Researcher: The surface this minibinder covers is mostly beta sheet, one face and an exposed edge, on the chaperone NapD from Bacillaceae.

The target sequence is MVISGIYIETIPGEAYKAAEALREIDGVEVHHIEDDFKIVLTIEAETISKSFEIAETFKPINGILTICLAYSNFEEEPAYQEAVGNK

The starting binder is SKKLSKKERRKLYKRLGIEAAKIMIIVIKKAKPGESPEEIMAKIMPEVEKLLDEMPPEPMNVGVFFIYYDVKTGKYPFPYAKPFPNYKKKNQ

Folding the sequences together gives this model.
């Protein structure tokens, strides 16, 4: 599994509405809302590619201005595992 | 072996994801007009180091990414990524 840390900025005053929409997306958990425009969430997915697909669904949500990938683990990715000799 | 269980890894990675995203809040509060990505990162490196000290010693491959997507322009103005495989804790 891959867990990605995501930071989102919205139009001021629109974070709670955007968070409601974000919570409807499978694999998304909203953890923190600050100053009515800053959202901290995580995406849990099977792969990092799937995490990016989920994050792409954030783009049309009303009020979202920026989407920042801050963190992701990728040690369980098959290509990475082979590259580091975990055989 | 000293490897974390799958349940323990899930909990750790979720916590790290939350804390890494909160570092972006710190970046915004400390950023000044005209600062480069490198200058901004230097302000937050102490918090990044604390976060990295919580990672398992090995084999762990995580990325701290500050990959910024601007919805209005459709562009990535700050494409910063720093992978931290086998991070060694800060020496005294």
């Amino acid at each position: 599994m891959v867990i990605s840390g995501i930071y989102i900025e919205t139009i001021p005053g629109e974070a709670y509405k955007a968070a409601e929409a974000l919570r409807e997306i499978d694999g998304v958990e909203v953890h923190h809302i600050e100053d009515d425009f800053k959202i901290v969430l995580t995406i849990e997915a099977e792969t990092i590619s799937k995490s990016f697909e989920i994050a792409e669904t954030f783009k049309p949500i009303n009020g979202i201005l920026t989407i920042c990938l801050a963190y992701s683990n990728f040690e369980e990715e098959p290509a990475y595992q082979e590259a580091v000799g975990n055989k | 072996s000293k490897k974390l269980s799958k349940k323990e890894r899930r909990k750790l990675y979720k916590r790290l994801g939350i804390e890494a995203a909160k570092i972006m809040i710190i970046v915004i509060k400390k950023a000044k007009p005209g600062e480069s990505p490198e200058e901004i990162m230097a302000k937050i490196m102490p918090e990044v180091e604390k976060l990295l000290d919580e990672m398992p010693p090995e084999p762990m491959n995580v990325g701290v990414f500050f990959i910024y997507y601007d919805v209005k322009t459709g562009k990535y103005p700050f494409p910063y990524a720093k992978p931290f495989p086998n991070y060694k804790k800060k020496n005294q």

How do they fit together?

Modeller: All structures and binding effects here are model predictions, and experiments might show otherwise. The binder's first helix lies across the sheet, while its first strand pairs with the edge through backbone hydrogen bonds. Each round alters the working design, the best binder so far.

Researcher: The first round changes the binder's Lys14 to Asn and Phe65 to Leu. The helix lysine touches NapD's Ile3 and His31 and forms a salt bridge with Glu29; the strand phenylalanine rests on its Leu69, Tyr71 and Ser72. How does modelled binding change?

Modeller: The pair erodes predicted binding and is dropped. Asn14 loses the salt bridge and only grazes the target. Leu65 keeps the backbone bond to target Ala70 but trades Tyr71 and Ser72 for Phe74. Either loss could be responsible.

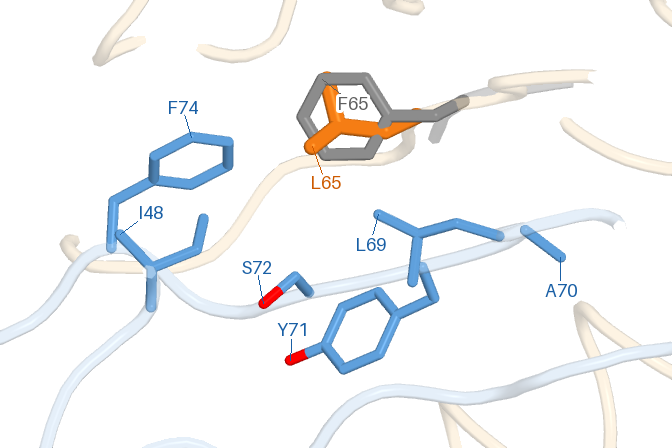
Phe65 to Leu near target Leu69, Tyr71 and Phe74, with the old side chain gray, the new one orange and target residues blue. Only one of the repeated predictions is pictured each time, with dashes for its possible hydrogen bonds; a bond that most other predictions lack is treated as absent in the text.

Researcher: Is Arg9 to Lys with Ile67 to Val neutral? The helix arginine pairs with target Glu75, and the strand isoleucine leans on target Leu69.

Modeller: Yes, about neutral in the prediction, so the working design stays. Lys9 preserves the salt bridge, and Val67 loses the packing but holds its backbone bond. Those surviving interactions may be enough.

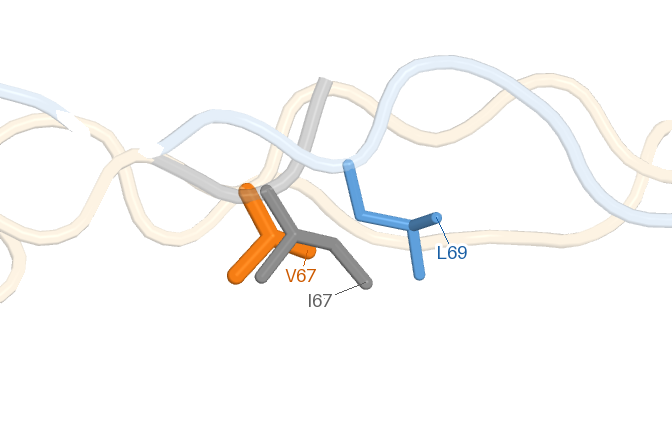
Ile67 to Val beside target Leu69.

Researcher: Are Ala21 to Ile and Tyr68 to Glu harmful or helpful together? The helix alanine faces target Tyr7 and Val40; the strand tyrosine touches target Thr66.

Modeller: Harmful, the model suggests. Ile21 adds target Gly5, Ile6 and Ala70, but Glu68 finds no lasting partner, and the helix loses some contacts elsewhere. The bulkier isoleucine may shift the helix, though its effect is not isolated.

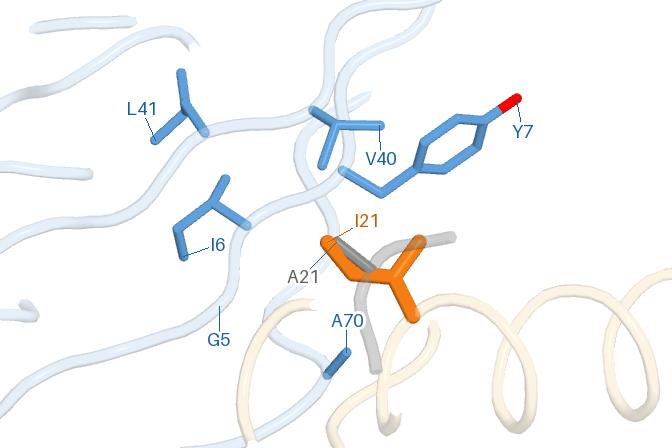
Ala21 to Ile among target Gly5, Ile6, Tyr7, Val40 and Ala70.

Researcher: Which way does predicted binding move with Lys14 to Asp, Ala20 to Leu and Tyr68 to Ser? Ala20, on the helix, sits against target Ala70 and Tyr71; the other two meet target Glu29 and Thr66 as before.

Modeller: Downward, as computed. Asp14 and Ser68 hardly reach NapD, and Leu20 retains only Tyr71. An acid in place of Glu29's positive partner is one plausible cause.

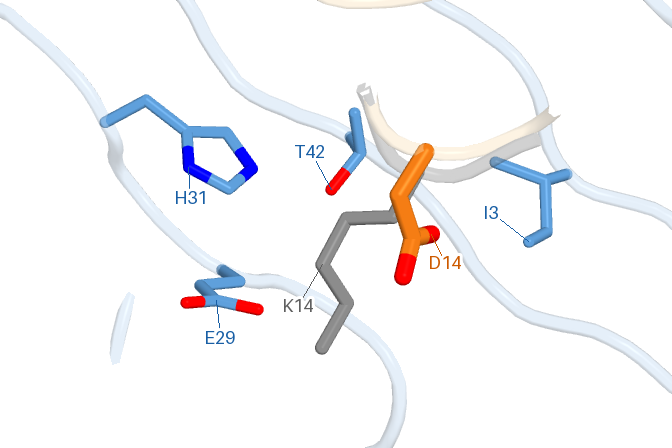
Lys14 to Asp near target Ile3, Glu29 and His31.

Researcher: How would you classify Ala21 to Ile with Met24 to Leu? Both helix residues touch target Tyr7, with the alanine also on Val40 and the methionine on Cys68.

Modeller: As a decrease in predicted binding. Both keep those partners and add others, yet binder Lys14 leaves target His31 and binder Ile25 leaves target Lys38. The same losses accompany the earlier Ile21 variant, which suggests crowding under the helix.

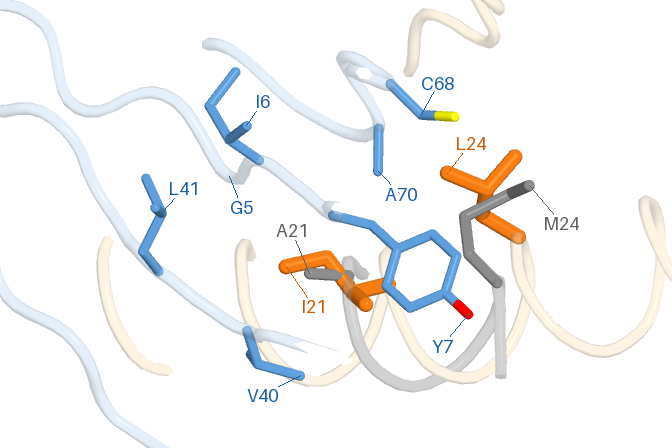
Ala21 to Ile and Met24 to Leu against target Tyr7, Val40, Cys68 and Ala70.

Researcher: Is the binder expected to do better with just Ala20 to Thr, where it meets target Ala70 and Tyr71?

Modeller: No, predicted binding is far worse, and the model cannot place the binder reliably. A branched, polar side chain may fit poorly in this design, but there are no trustworthy contacts to confirm that.

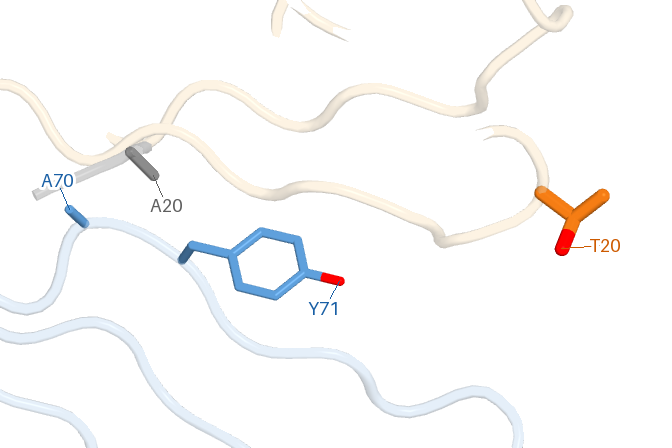
Ala20 to Thr, overlaid on the earlier pose, with target Ala70 and Tyr71.

Researcher: What do Tyr13 to Lys and Leu16 to Arg do? On the helix, the tyrosine covers target Met1, Ile3 and Asn73 and hydrogen-bonds to Glu75, while the leucine touches target Tyr71.

Modeller: They weaken modelled binding, and no dependable arrangement emerges. Putting two charges on largely nonpolar contacts is probably costly. The starting binder remains the working design.

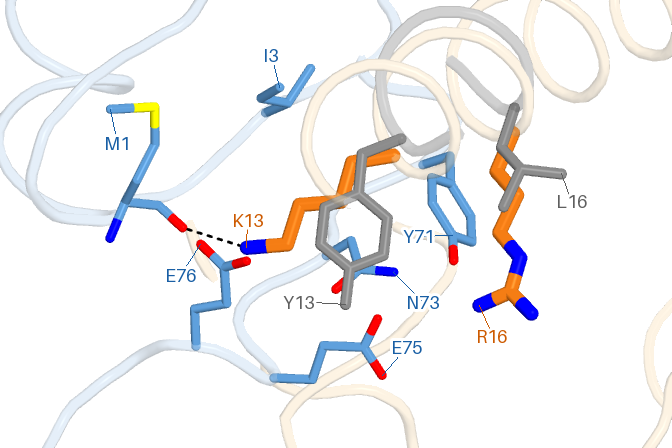
Tyr13 to Lys and Leu16 to Arg near target Met1, Ile3, Tyr71 and Glu75.

Researcher: Is Ile28 to Leu with Pro83 to Leu a neutral change? The helix isoleucine contacts target Tyr7 and Glu9; the proline, on the second strand, just brushes target Phe74.

Modeller: No, it is predicted to be beneficial, and both enter the working design. Leu28 keeps only Tyr7, while Leu83 settles against Phe74, and the first strand gains contacts with target Cys68 and Ala70. Better nonpolar packing may explain it, though neither substitution can take sole credit.

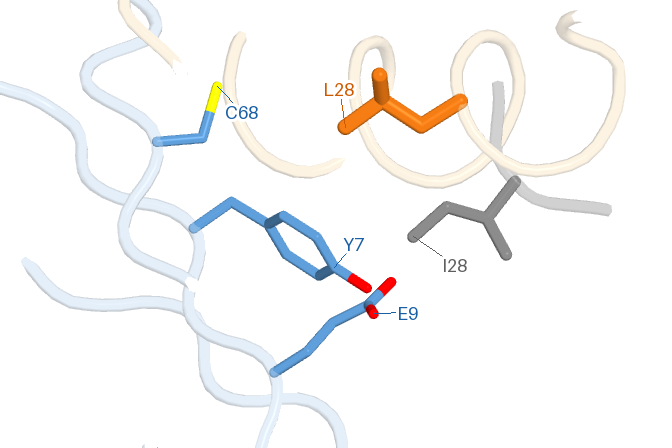
Ile28 to Leu near target Tyr7, Glu9 and Cys68.

Researcher: Does Ala21 to Thr help or harm? That alanine now touches only target Val40.

Modeller: It harms predicted binding greatly. Thr21 adds target Tyr7, but binder Arg10 and Lys14 come off target Ile3, and binder Lys22 off target His32. The larger side chain may disturb how the helix sits.

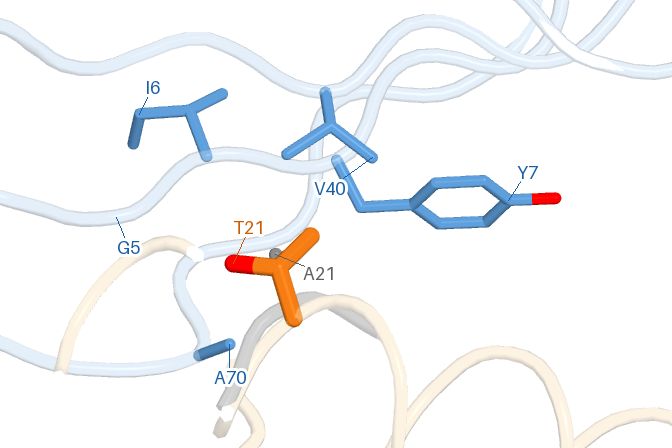
Ala21 to Thr near target Tyr7, Val40 and Ala70.

Researcher: Where does computed binding go with Lys14 to Ser and Ala21 to Asp? The lysine meets target Ile3, Glu29 and His31, and the alanine target Val40.

Modeller: Steeply downward in the model, with the binder's placement uncertain. Removing a salt bridge while pressing a charge onto a nonpolar patch is a likely explanation.

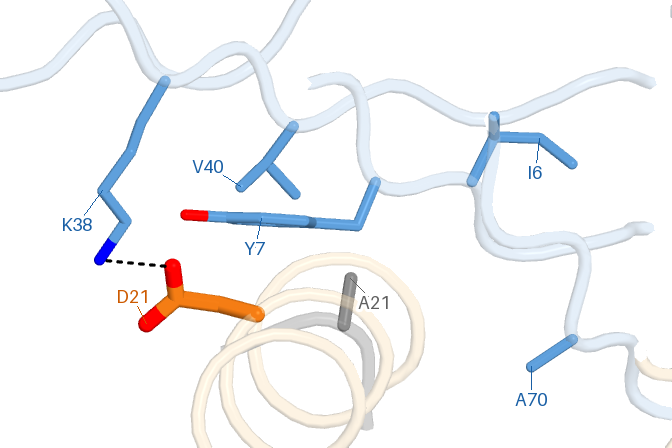
Ala21 to Asp near target Tyr7, Lys38 and Val40.

Researcher: Take Ala20 to Thr on this working design, where the alanine touches only target Tyr71. Is modelled binding increased, decreased or unchanged?

Modeller: Essentially unchanged, by prediction, so alanine stays. Thr20 reaches target Ala70 as well as Tyr71, and binder Lys29 gains a salt bridge to target Asp35. Tolerance for threonine seems to depend on the rest of the binder.

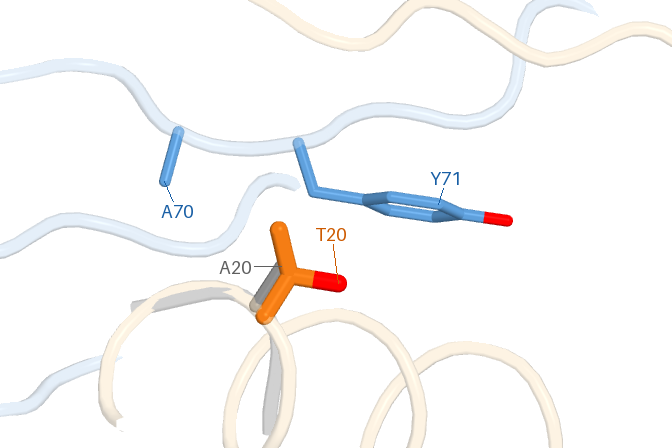
Ala20 to Thr against target Ala70 and Tyr71.

Researcher: Is computed binding better with Ala21 to Thr, Phe66 to Leu and Tyr68 to Thr? The alanine rests on target Val40; both strand aromatics touch target Cys68, and the tyrosine also Thr66.

Modeller: Yes, it is predicted to be better, and all three are kept. Thr21 spans target Tyr7, Val40 and Ala70, Thr68 holds both partners, and Leu66 makes only glancing contact. Binder Asn61 gains a hydrogen bond to the backbone of target Phe74. Since Thr21 alone fares badly, the smaller strand residues may give it room to settle.

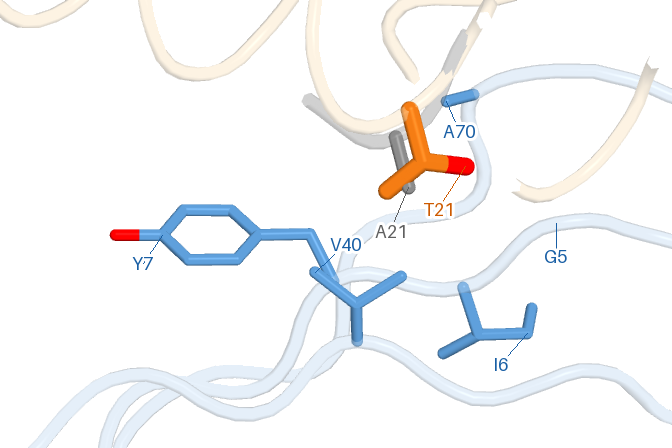
Ala21 to Thr among target Gly5, Tyr7, Val40 and Ala70.

Researcher: Briefly, what follows from Arg9 to Gly, Leu28 to Met and Val71 to Met? The first two meet target Glu75 and Tyr7, respectively; the loop valine lies on target Ile64 and Leu65.

Modeller: Computed binding falls, so none is kept. Met71 adds target Lys59, but Gly9 and Met28 have no stable contacts, and binder Tyr13 loses some packing. Glycine removes a salt bridge and may also loosen the helix.

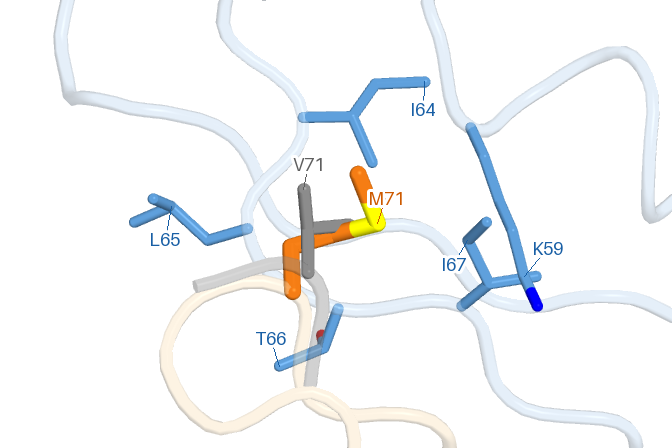
Val71 to Met near target Lys59, Ile64 and Leu65.

Researcher: Is Pro79 to Lys neutral? This second-strand proline has no consistent contact with NapD.

Modeller: No, it improves predicted binding and joins the working design. Lys79 has no steady partner either, while binder Leu83 gains target Val84 and binder Leu28 loses target Tyr7. The effect looks indirect, perhaps because removing proline frees the strand's backbone.

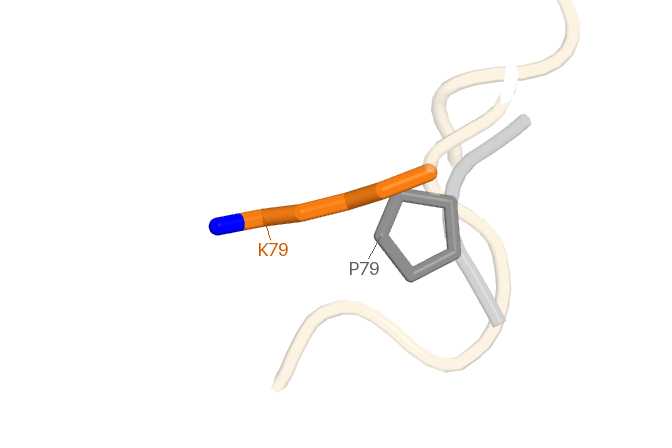
Pro79 to Lys, with no target residue close enough to draw.

Researcher: Is Ala20 to Thr helpful or harmful in this setting, with the alanine still against target Tyr71?

Modeller: Very harmful, according to the prediction, and no reliable complex emerges. Space there may be tight again, though the contacts do not explain why only one version of the binder tolerates it.

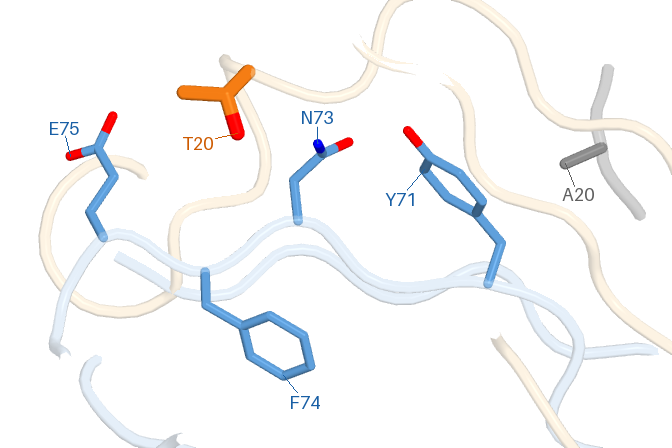
Ala20 to Thr, overlaid on the earlier pose, with target Tyr71, Asn73 and Phe74.

Researcher: In which direction does Lys22 to Leu move predicted binding? This helix lysine lies against target His32.

Modeller: Sharply down, as modelled, leaving the new contacts unknown. That polar part of the sheet may suit a flexible, charged side chain better than leucine.

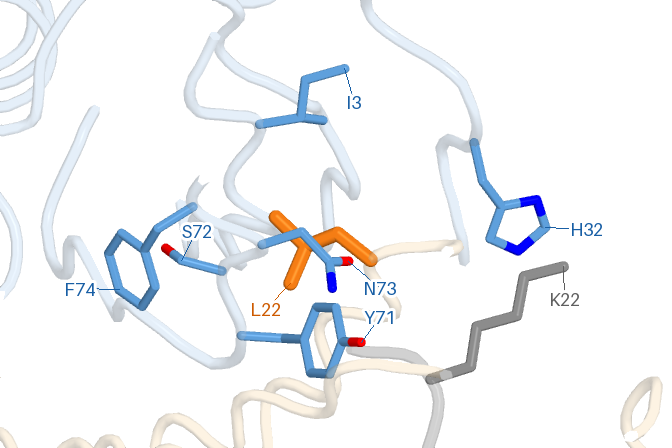
Lys22 to Leu, overlaid on the earlier pose, with target Ile3, His32 and Tyr71.

Researcher: How do you class Arg9 to Lys, Ala20 to Thr and Leu52 to Phe? The arginine pairs with target Glu75, the alanine touches target Tyr71, and the leucine, on the second helix, skims that same tyrosine.

Modeller: As a large decrease in expected binding, without a trustworthy placement. Thr20 is the natural suspect, since it is so costly alone on this design, but the others may contribute.

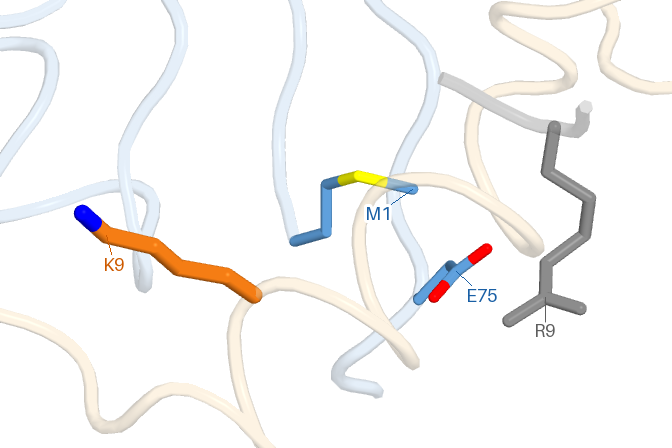
Arg9 to Lys, overlaid on the earlier pose, with target Met1 and Glu75.

Researcher: Does predicted binding improve with Leu28 to Arg, Asn61 to Asp and Thr68 to Glu? The leucine now lacks a steady partner, the loop asparagine hydrogen-bonds with target Asn73 and Phe74, and the threonine touches target Cys68.

Modeller: No, it is computed to be much worse, and the bound arrangement is unresolved. Aspartate lacks asparagine's side-chain hydrogen-bond donor, and glutamate may suit the sheet edge poorly, but the three effects cannot be separated.

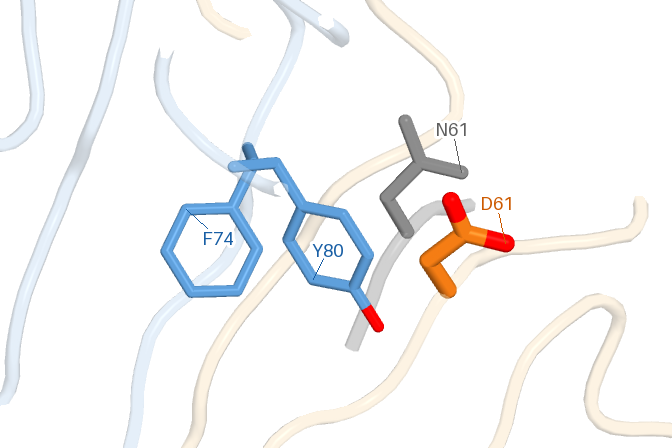
Asn61 to Asp, overlaid on the earlier pose, with target Phe74 and Tyr80.

Researcher: Which design comes out best overall?

Modeller: The one carrying Ala21 to Thr, Ile28 to Leu, Phe66 to Leu, Tyr68 to Thr, Pro79 to Lys and Pro83 to Leu. It is predicted to bind far better than the start, with a confidently modelled interface.

Its sequence is SKKLSKKERRKLYKRLGIEATKIMIIVLKKAKPGESPEEIMAKIMPEVEKLLDEMPPEPMNVGVFLITYDVKTGKYPFKYAKLFPNYKKKNQ

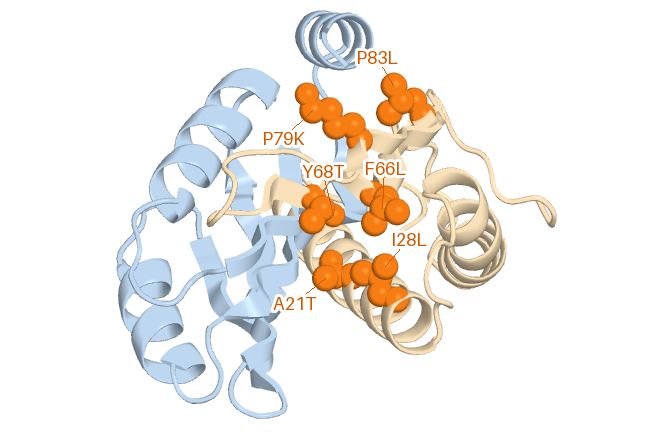
The whole final complex, with the target pale blue, the binder pale orange and side chains that differ from the start as orange spheres.

Researcher: So what does NapD want from a binder?

Modeller: The predictions favor backbone pairing along its sheet edge, through binder Asn61, Gly63, Phe65, Ile67, Tyr69 and Val71. Around that, they favor aromatic or nonpolar side chains at binder Tyr13, Leu16, Met24 and Phe65, with Leu83 against target Tyr80 and Val84. Positive residues at binder positions 9, 10 and 14 meet target Glu75, Glu44 and Glu29, and lysine is preferred to leucine at binder position 22.

Under the binder's helix, they favor small residues: alanine at 20, and threonine at 21 only alongside the smaller residues at 66 and 68. Designs with bulk at 20 or 21, an acid at 21 or 68, or no lysine at 14 fare worse in the model, though much of that evidence comes from combined substitutions. Above all, the predictions argue against gaining contacts at one position at the cost of those along the rest of the helix.